User: The target is a YdhG-like domain-containing protein from Flavobacteriia.

Target sequence: MANPKARNTVEYISFSPKWESHFNAIHKVLQNTELEETIKWGAPCYTFKGKNLIGMVGFKNHCAVWFHKGALLKDDNDILINAQPGKTQMLRQIRYTENETVDTQLLENYISETIENEKG

Starting nanobody, numbered sequentially along the chain: QVQLVESGGGPVEAGGSLRLSCAASGRTFGLRSMAWFRQAPGKEREFLSVLVLETGSTSIADSVKGRFTMSRDPAKITVYLQMNGLKPEDTAVYYCAASRFGLLPLLSETDLYDDWGQGTQVTVSS

A model of the two together, with the target as the first chain:
């Protein structure tokens, strides 16, 4: 399997065929926002006015959408995960297994909330 | 494929020190982080430390903080785990792992790593 560094989100998705449908759904939601797309840390990262805000990444048994300021989200659905309690103050993630589909409306609500939080 | 080869394990007396090495070879393009885990018999793999290759930044598990230190060779894709003050409960197989992802807060779980070494045994006697 080829391991080139992805230069943009479309390339990243093409290098991650296991998660292609998940990533296409996530990317489509993010494309409908004012966020700027880039690659950071080896994965798609979406910024608001130059600040890292949201990203997505695939792993062996799950993929995730991470939120740099996830601790500020209300999370009424109790789906956010903090993988390193005490090591990061704000970062949270939503995880999807291979058998789960992306609930795009739920994701859209979380994304809209974090963007509105950045606007003040 | 990335091939990871651990070395430096073996028997050691309690209170002693060991330095483990892990060399990455093969298709190393795009690697961003390398990590150490361990697995004692009958237990899950336990995260110990991760290093981001580009910056040298590290994170280390609270259970070994102050005793274990992770570093890298600046000239090659090789990382080290310096283990001091070893205890019998440190007896385990120590594994090296590598990832193409570099955001430290997400790098503490086994699922995050695509490539693993075969492991090196560390046995600490009292």
């Amino acid at each position: 399997m080829a391991n080139p560094k992805a230069r943009n989100t479309v390339e990243y998705i093409s290098f991650s065929p296991k998660w292609e449908s998940h990533f296409n759904a996530i990317h489509k939601v993010l494309q409908n926002t004012e966020l700027e797309e880039t690659i950071k840390w080896g994965a798609p990262c979406y910024t608001f006015k130059g600040k890292n805000l949201i990203g997505m990444v695939g792993f062996k048994n799950h993929c995730a959408v991470w939120f740099h300021k996830g601790a500020l989200l209300k999370d009424d659905n109790d789906i956010l995960i903090n993988a390193q309690p005490g090591k990061t103050q704000m970062l949270r993630q939503i995880r999807y297994t291979e058998n789960e589909t992306v609930d795009t409306q739920l994701l859209e609500n979380y994304i809209s909330e974090t963007i509105e939080n950045e606007k003040g | 494929q990335v091939q990871l080869v651990e070395s430096g394990g073996g028997p050691v007396e309690a209170g002693g020190s060991l330095r483990l090495s892990c060399a990455a070879s093969g298709r190393t393009f795009g690697l961003r982080s390398m990590a150490w885990f361990r697995q004692a018999p009958g237990k899950e793999r336990e995260f110990l430390s991760v290093l981001v290759l580009e910056t040298g930044s590290t994170s280390i598990a609270d259970s070994v903080k102050g005793r274990f230190t992770m570093s890298r060779d600046p000239a090659k894709i090789t990382v080290y785990l310096q283990m001091n003050g070893l205890k019998p409960e440190d007896t385990a197989v120590y594994y090296c792992a590598a990832s193409r992802f570099g955001l430290l807060p997400l790098l503490s779980e086994t699922d995050l790593y695509d490539d693993w070494g075969q492991g090196t045994q560390v046995t600490v006697s009292s």

All structures and changes in binding here are computed predictions, with no measurement to confirm them.

The binder's Leu112, in CDR3, rests against the target's Phe59. Tell me what L112D does to predicted affinity.

Advisor: It raises it, so the edit is carried forward. Asp112 still touches Phe59, while the binder's Asp111 loses its packing against the target's Asn61 and its hydrogen bonds to Lys60 and His62. These contacts don't explain the gain, though a negative charge may suit the basic residues at this site.

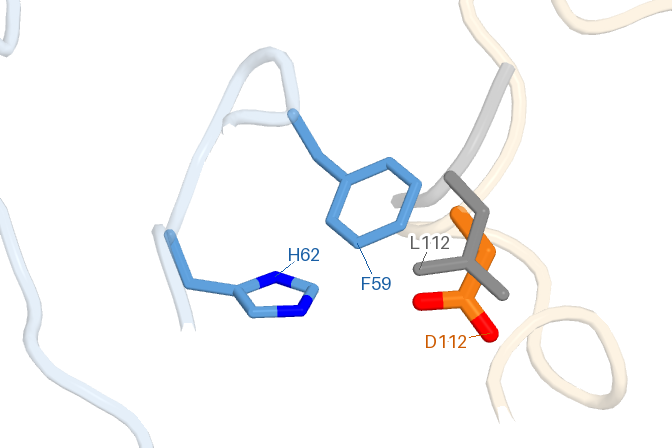
L112D beside the target's Phe59 and His62, with the old side chain gray, the new one orange and target residues blue. Throughout, dashed lines are the polar contacts of just the one model drawn; the description keeps to bonds found in a majority of the models.

User: Asp114 in CDR3 hydrogen-bonds to the backbone of the target's Lys60. Would D114S be a gain or a loss for binding?

Advisor: A large predicted loss against the best design so far. The variant has no reliable pose, so its contacts are unknown. Serine is shorter and uncharged, and probably cannot reproduce the carboxylate's bond to that backbone.

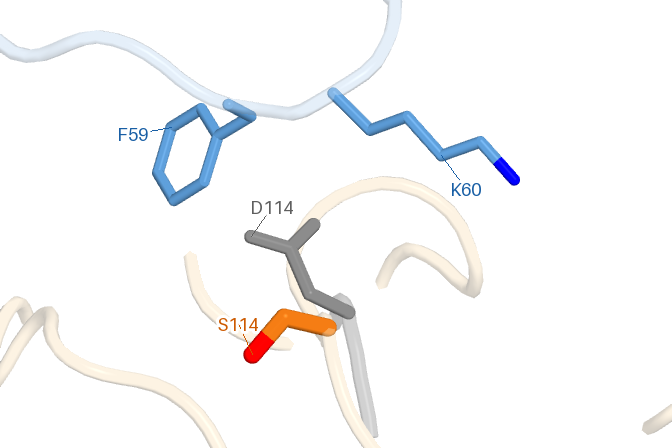
D114S near the target's Phe59 and Lys60, with the variant laid onto the earlier design's pose.

User: Leu107 in CDR3 only grazes the target's Phe59. Would the L107S variant bind less well than the best design so far?

Advisor: Yes, it is predicted to bind far less well, and it cannot be placed on the target with confidence. So slight a contact hardly accounts for that. The leucine may support the loop's own shape in a way that a small polar residue cannot.

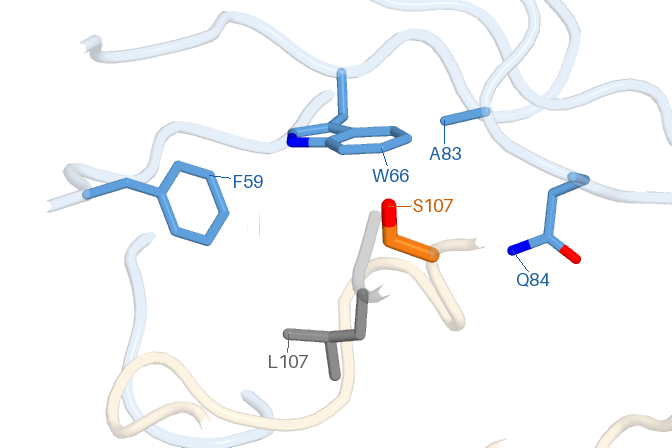
L107S with the target's Phe59, Trp66, Ala83 and Gln84.

User: In CDR3, Leu103 lies against the target's Trp41, Trp66, His68 and Leu91, and Pro105 also meets Leu91. Does the variant with L103P and P105H show enhanced affinity over the best design so far?

Advisor: No, its computed affinity is greatly diminished, and no trustworthy pose emerges. Proline at 103 could both restrict the backbone and leave a largely aromatic patch uncovered, but the effects of the two edits cannot be separated.

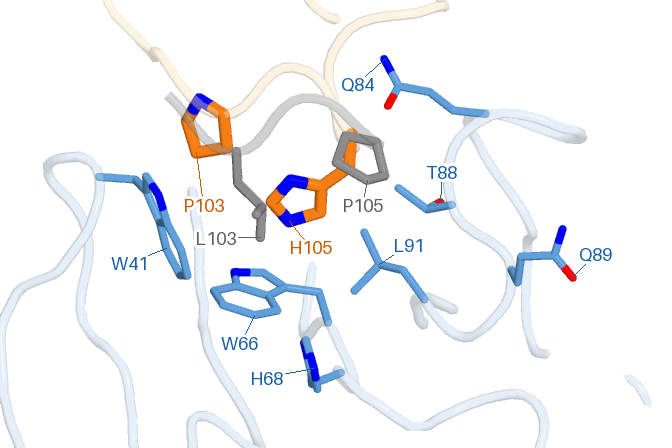
L103P and P105H among target residues including Trp41, Trp66, His68 and Leu91.

User: Arg32 in CDR1 touches the target's Trp41 and Gly42, close to the like charge of Lys5. Tell me what R32N does to affinity when paired with L103G, at the binder leucine covering Trp41, Trp66, His68 and Leu91.

Advisor: The pair sharply lowers predicted affinity and leaves the binding geometry uncertain. Both edits shrink side chains that meet Trp41, and the lost packing plausibly outweighs any relief of charge repulsion. Neither can be blamed alone.

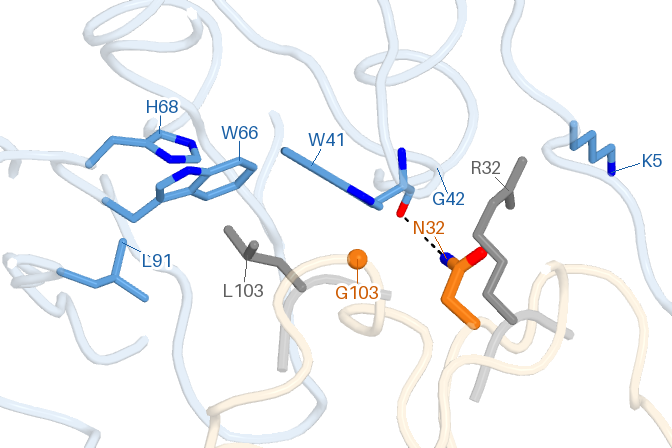
R32N and L103G with the target's Lys5, Trp41, Gly42, Trp66, His68 and Leu91.

User: Asp111 in CDR3 makes a hydrogen bond to the target's Asn61. Would D111G be a gain or a loss for binding?

Advisor: A loss, and the prediction makes it a large one. Gly111 has no lasting contact with the target, the binder shifts, and its Leu106 leaves the target's Gln93. Removing a polar anchor while loosening the backbone may unsettle the rest of the loop.

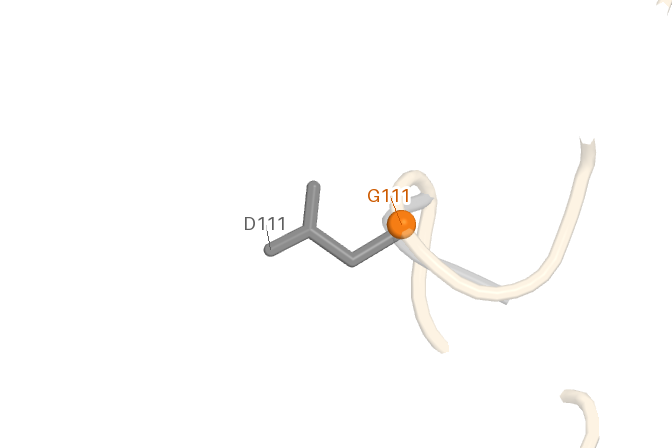
D111G with the old binder laid onto the new pose and no target residue near enough to draw.

User: Phe29 in CDR1 touches the target's Met1, Pro4 and Lys5, while Phe101 in CDR3 nestles among Trp41, Ala43, Val57, Phe59 and Trp66. Would the variant with F29Y and F101M bind less well than the best design so far?

Advisor: Yes, it is expected to bind much less well, with no dependable pose to inspect. Flexible methionine may fill that hydrophobic pocket less snugly than a flat ring, although the added hydroxyl at 29 could also contribute.

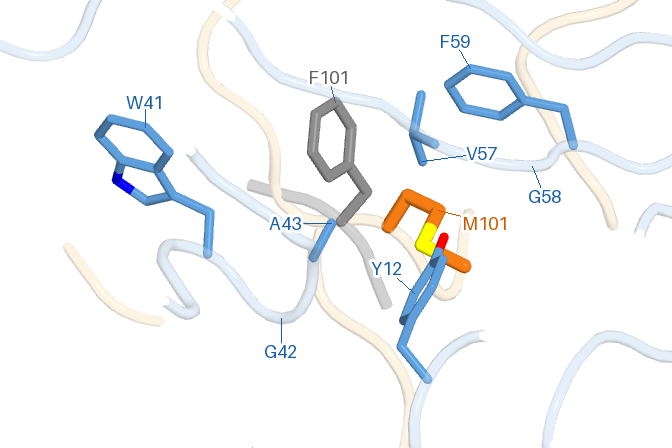
F101M among target residues including Trp41, Ala43, Val57 and Phe59.

User: The binder's Leu103 covers the target's patch around Trp41 and Trp66, and its Asp111 bonds to Asn61. Does the variant with L103S and D111E show enhanced affinity over the best design so far?

Advisor: No, predicted affinity is much diminished, and the placement is too doubtful to give contacts. Serine offers little to a hydrophobic patch, and glutamate may overreach the hydrogen bond. Each variant replacing Leu103 so far fares badly, though always with a second edit present.

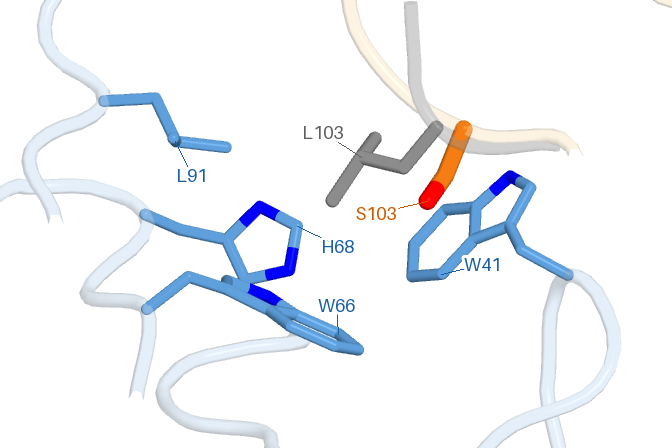
L103S by the target's Trp41, Trp66, His68 and Leu91, with the variant laid onto the earlier design's pose.

User: Pro105 in CDR3 sits against the target's Leu91. Tell me what P105Q does to affinity.

Advisor: It raises the predicted affinity, and joins L112D in the best design so far. Gln105 keeps the Leu91 contact, and the binder's Lys65 is no longer close to the like charge of the target's Lys87. Releasing proline's constraint may let the binder settle more comfortably. Proline itself is evidently dispensable here.

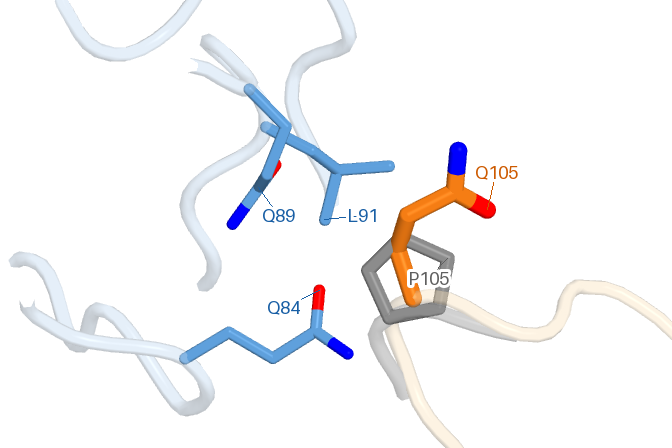
P105Q with the target's Gln84, Gln89 and Leu91.

User: The binder's Arg32 still leans on the target's Trp41 and Gly42, near Lys5. Would R32L be a gain or a loss for binding?

Advisor: Neither one, as modelled, so arginine stays. Leu32 keeps the contact with Trp41 but loses Gly42, and it carries no charge to oppose Lys5. Less packing and less repulsion may roughly cancel.

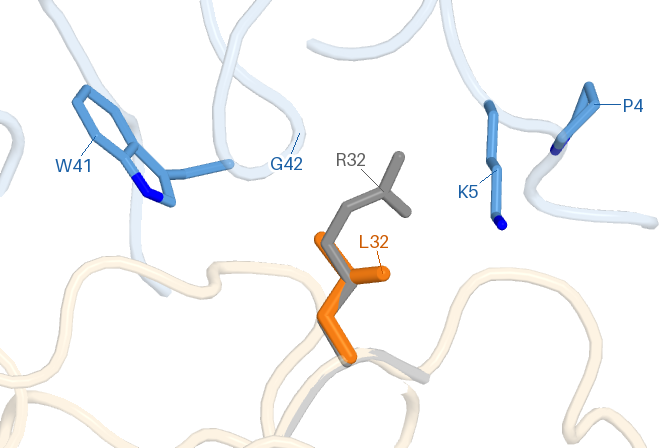
R32L with the target's Pro4, Lys5, Trp41 and Gly42.

User: In CDR3, Gly102 shares a backbone-to-backbone hydrogen bond with the target's Trp41, and Ser108 bonds to the backbone of the target's Ala83. Would the variant with G102M and S108Q bind less well than the best design so far?

Advisor: Yes, far less well in the prediction. Met102 keeps the backbone bond and adds packing on Trp41, while Gln108 trades Ala83 for packing and a hydrogen bond with the target's Gln84. The contacts don't explain the drop. Crowding at 102 is possible, but this pair doesn't isolate it.

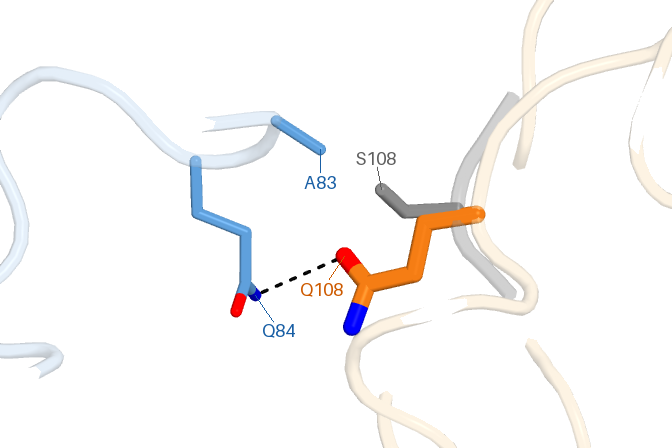
S108Q beside the target's Ala83 and Gln84.

User: Take the binder's Gly102 alone, with its backbone bond to the target's Trp41. Does the G102W variant show enhanced affinity over the best design so far?

Advisor: No, modelled affinity is greatly diminished. Trp102 presses against the target's Trp41 and Gly42, but the backbone bond disappears. In CDR1, Phe29 loses the target's Pro4, and Arg32 loses Gly42. The bulky ring probably prevents the close approach that glycine allows.

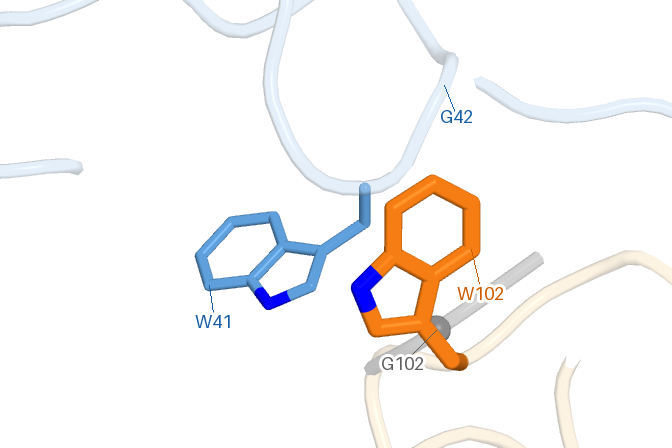
G102W beside the target's Trp41 and Gly42.

User: Back to the binder's Arg32, which touches the target's Trp41 and Gly42 and lies near Lys5. Tell me what R32S does to affinity.

Advisor: It lowers the computed affinity. Ser32 makes no consistent contact with the target. Since leucine is tolerated here and serine is not, the position seems to need enough reach to pack against Trp41 more than it needs a positive charge.

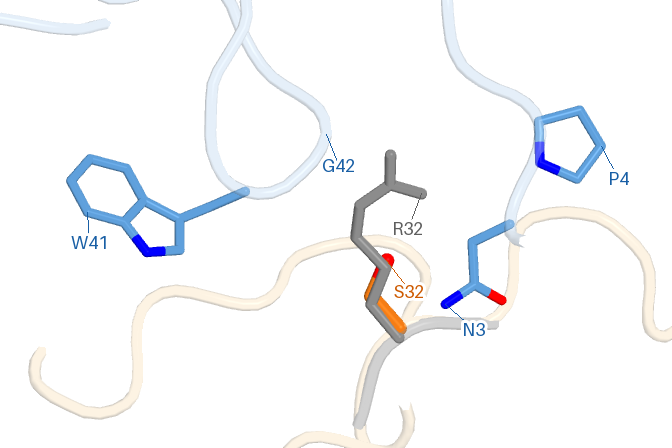
R32S with the target's Asn3, Pro4, Trp41 and Gly42.

User: Ser99 in CDR3 just brushes the target's Phe59. Would S99T be a gain or a loss for binding?

Advisor: Neither one is predicted, and the edit is not kept. Thr99 has the same marginal contact, and the framework's Ile60 gains a backbone hydrogen bond to the target's Lys87 without evident benefit. An extra methyl group probably matters little with so little contact.

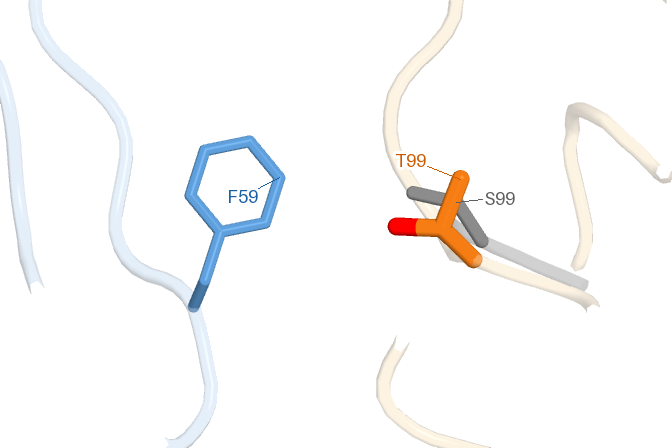
S99T near the target's Phe59.

User: In CDR3, Ser108 bonds to the backbone of the target's Ala83, while Glu109 touches Ala83 and forms a salt bridge with the target's Arg95. Would the variant with S108Y and E109W bind less well than the best design so far?

Advisor: No, it is predicted to bind better, and both edits are carried forward. Tyr108 lies against the target's Ala83 and Gln84 and hydrogen-bonds to Gln84. Trp109 spreads over Ile81, Ala83 and Arg95, and the binder's Asp112 regains contact with Phe59. Broader packing, perhaps helped by the attraction between an indole ring and arginine, seems to outweigh the lost salt bridge. The credit belongs to the pair.

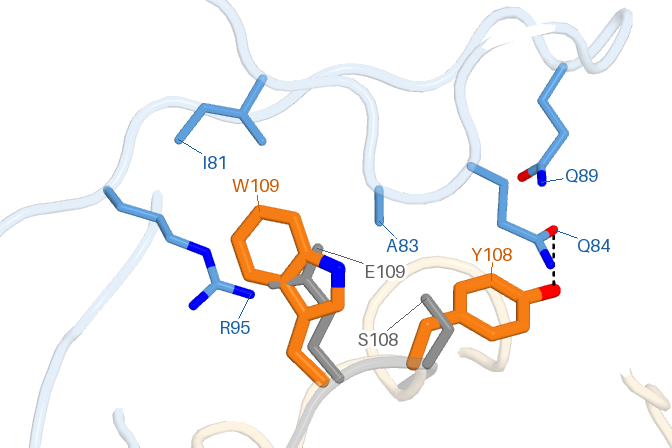
S108Y and E109W with the target's Ile81, Ala83, Gln84, Gln89 and Arg95.

User: The binder's Arg32 now bonds to the backbone of the target's Pro4 as well as touching Trp41 and Gly42. Its Phe101 fills the pocket of Trp41, Ala43, Val57, Phe59 and Trp66. Does the variant with R32A and F101S show enhanced affinity over the best design so far?

Advisor: No, expected affinity is severely diminished. Ala32 has no stable contact, and Ser101 reaches only Phe59. The binder's Leu106 and Leu107 also lose the target's Gln93 and Phe59, respectively. Emptying the pocket is a likely cause, though R32S suggests that shortening residue 32 has its own cost.

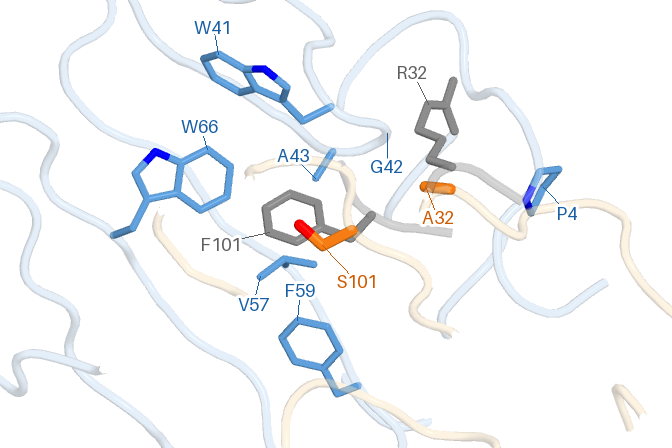
R32A and F101S with the target's Pro4, Trp41, Gly42, Ala43, Val57, Phe59 and Trp66.

User: The binder's Gly102 has its backbone bond to the target's Trp41, and its Tyr108 contacts Ala83 and Gln84, hydrogen-bonding to the latter. Would G102S with Y108K be a gain or a loss for binding?

Advisor: Neither one by prediction, so the best design so far stands. Ser102 preserves the backbone bond, and Lys108 touches only Gln84. Unless the edits offset each other, this suggests that a small side chain fits at 102 and that 108 need not be aromatic.

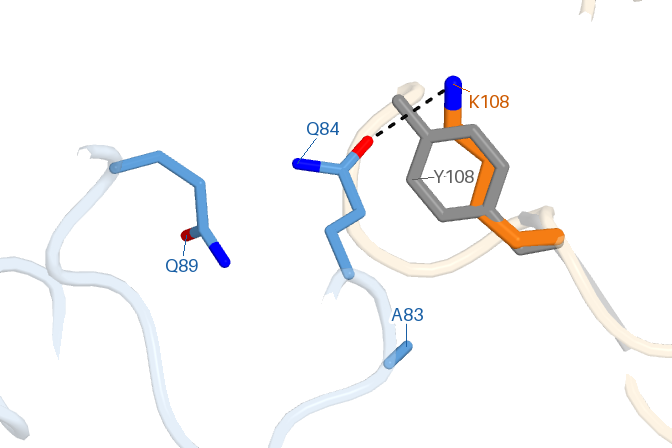
Y108K with the target's Ala83, Gln84 and Gln89.

User: The binder's Phe101 sits among the target's Trp41, Ala43, Val57, Phe59 and Trp66, and its Leu107 now rests on Phe59. Would the variant with F101P and L107Y bind less well than the best design so far?

Advisor: Yes, its computed binding is far weaker, and no convincing pose is found. Proline removes the aromatic ring and may distort the loop, while tyrosine could be too bulky at 107. Either or both may be responsible.

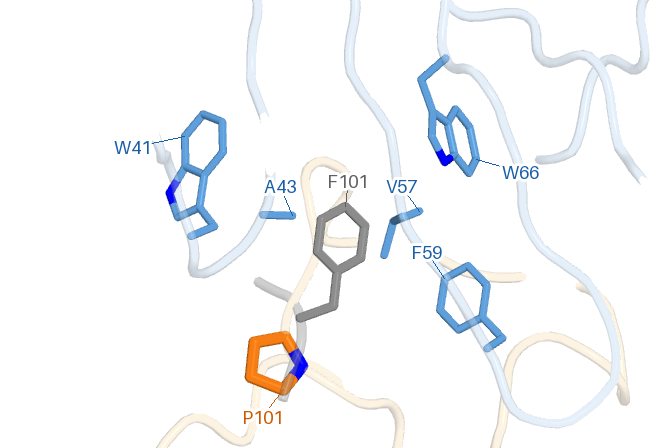
F101P among the target's Trp41, Ala43, Val57, Phe59 and Trp66.

User: Which design is best overall?

Advisor: The one carrying L112D, P105Q, S108Y and E109W. It is predicted to bind far better than the starting nanobody, and its interface is modelled with confidence.

Final sequence: QVQLVESGGGPVEAGGSLRLSCAASGRTFGLRSMAWFRQAPGKEREFLSVLVLETGSTSIADSVKGRFTMSRDPAKITVYLQMNGLKPEDTAVYYCAASRFGLLQLLYWTDDYDDWGQGTQVTVSS

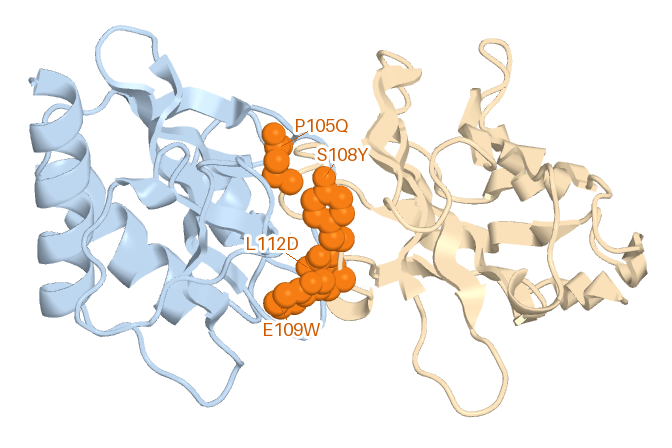
The whole final complex, with the target pale blue, the binder pale orange and the side chains that differ from the start as orange spheres.

User: What does this target want from a binder?

Advisor: The predictions favor a hydrophobic CDR3 core. Phe101 fills the target's pocket around Trp41, Phe59 and Trp66, Leu103 and Leu106 cover Trp66 and Leu91, and Leu107 meets Phe59. The evidence for 101 and 103 comes from paired edits, and for 106 from contacts alone. Position 102 does best staying small and keeping its backbone bond to Trp41, while 32 in CDR1 needs the reach of arginine or leucine.

Around that core, they favor glutamine over proline at 105, and Tyr108 with Trp109 over the target's Ile81, Ala83, Gln84 and Arg95, with some latitude at 108. They also favor three binder aspartates. Asp112 forms a salt bridge with Arg95 in the final complex, Asp114 bonds to the backbone of Lys60, and Asp111 may help hold the loop's shape.

The predictions argue against shrinking the core side chains or replacing them with proline, putting a bulky residue at 102, and trimming residues 32, 111 or 114 to very small ones.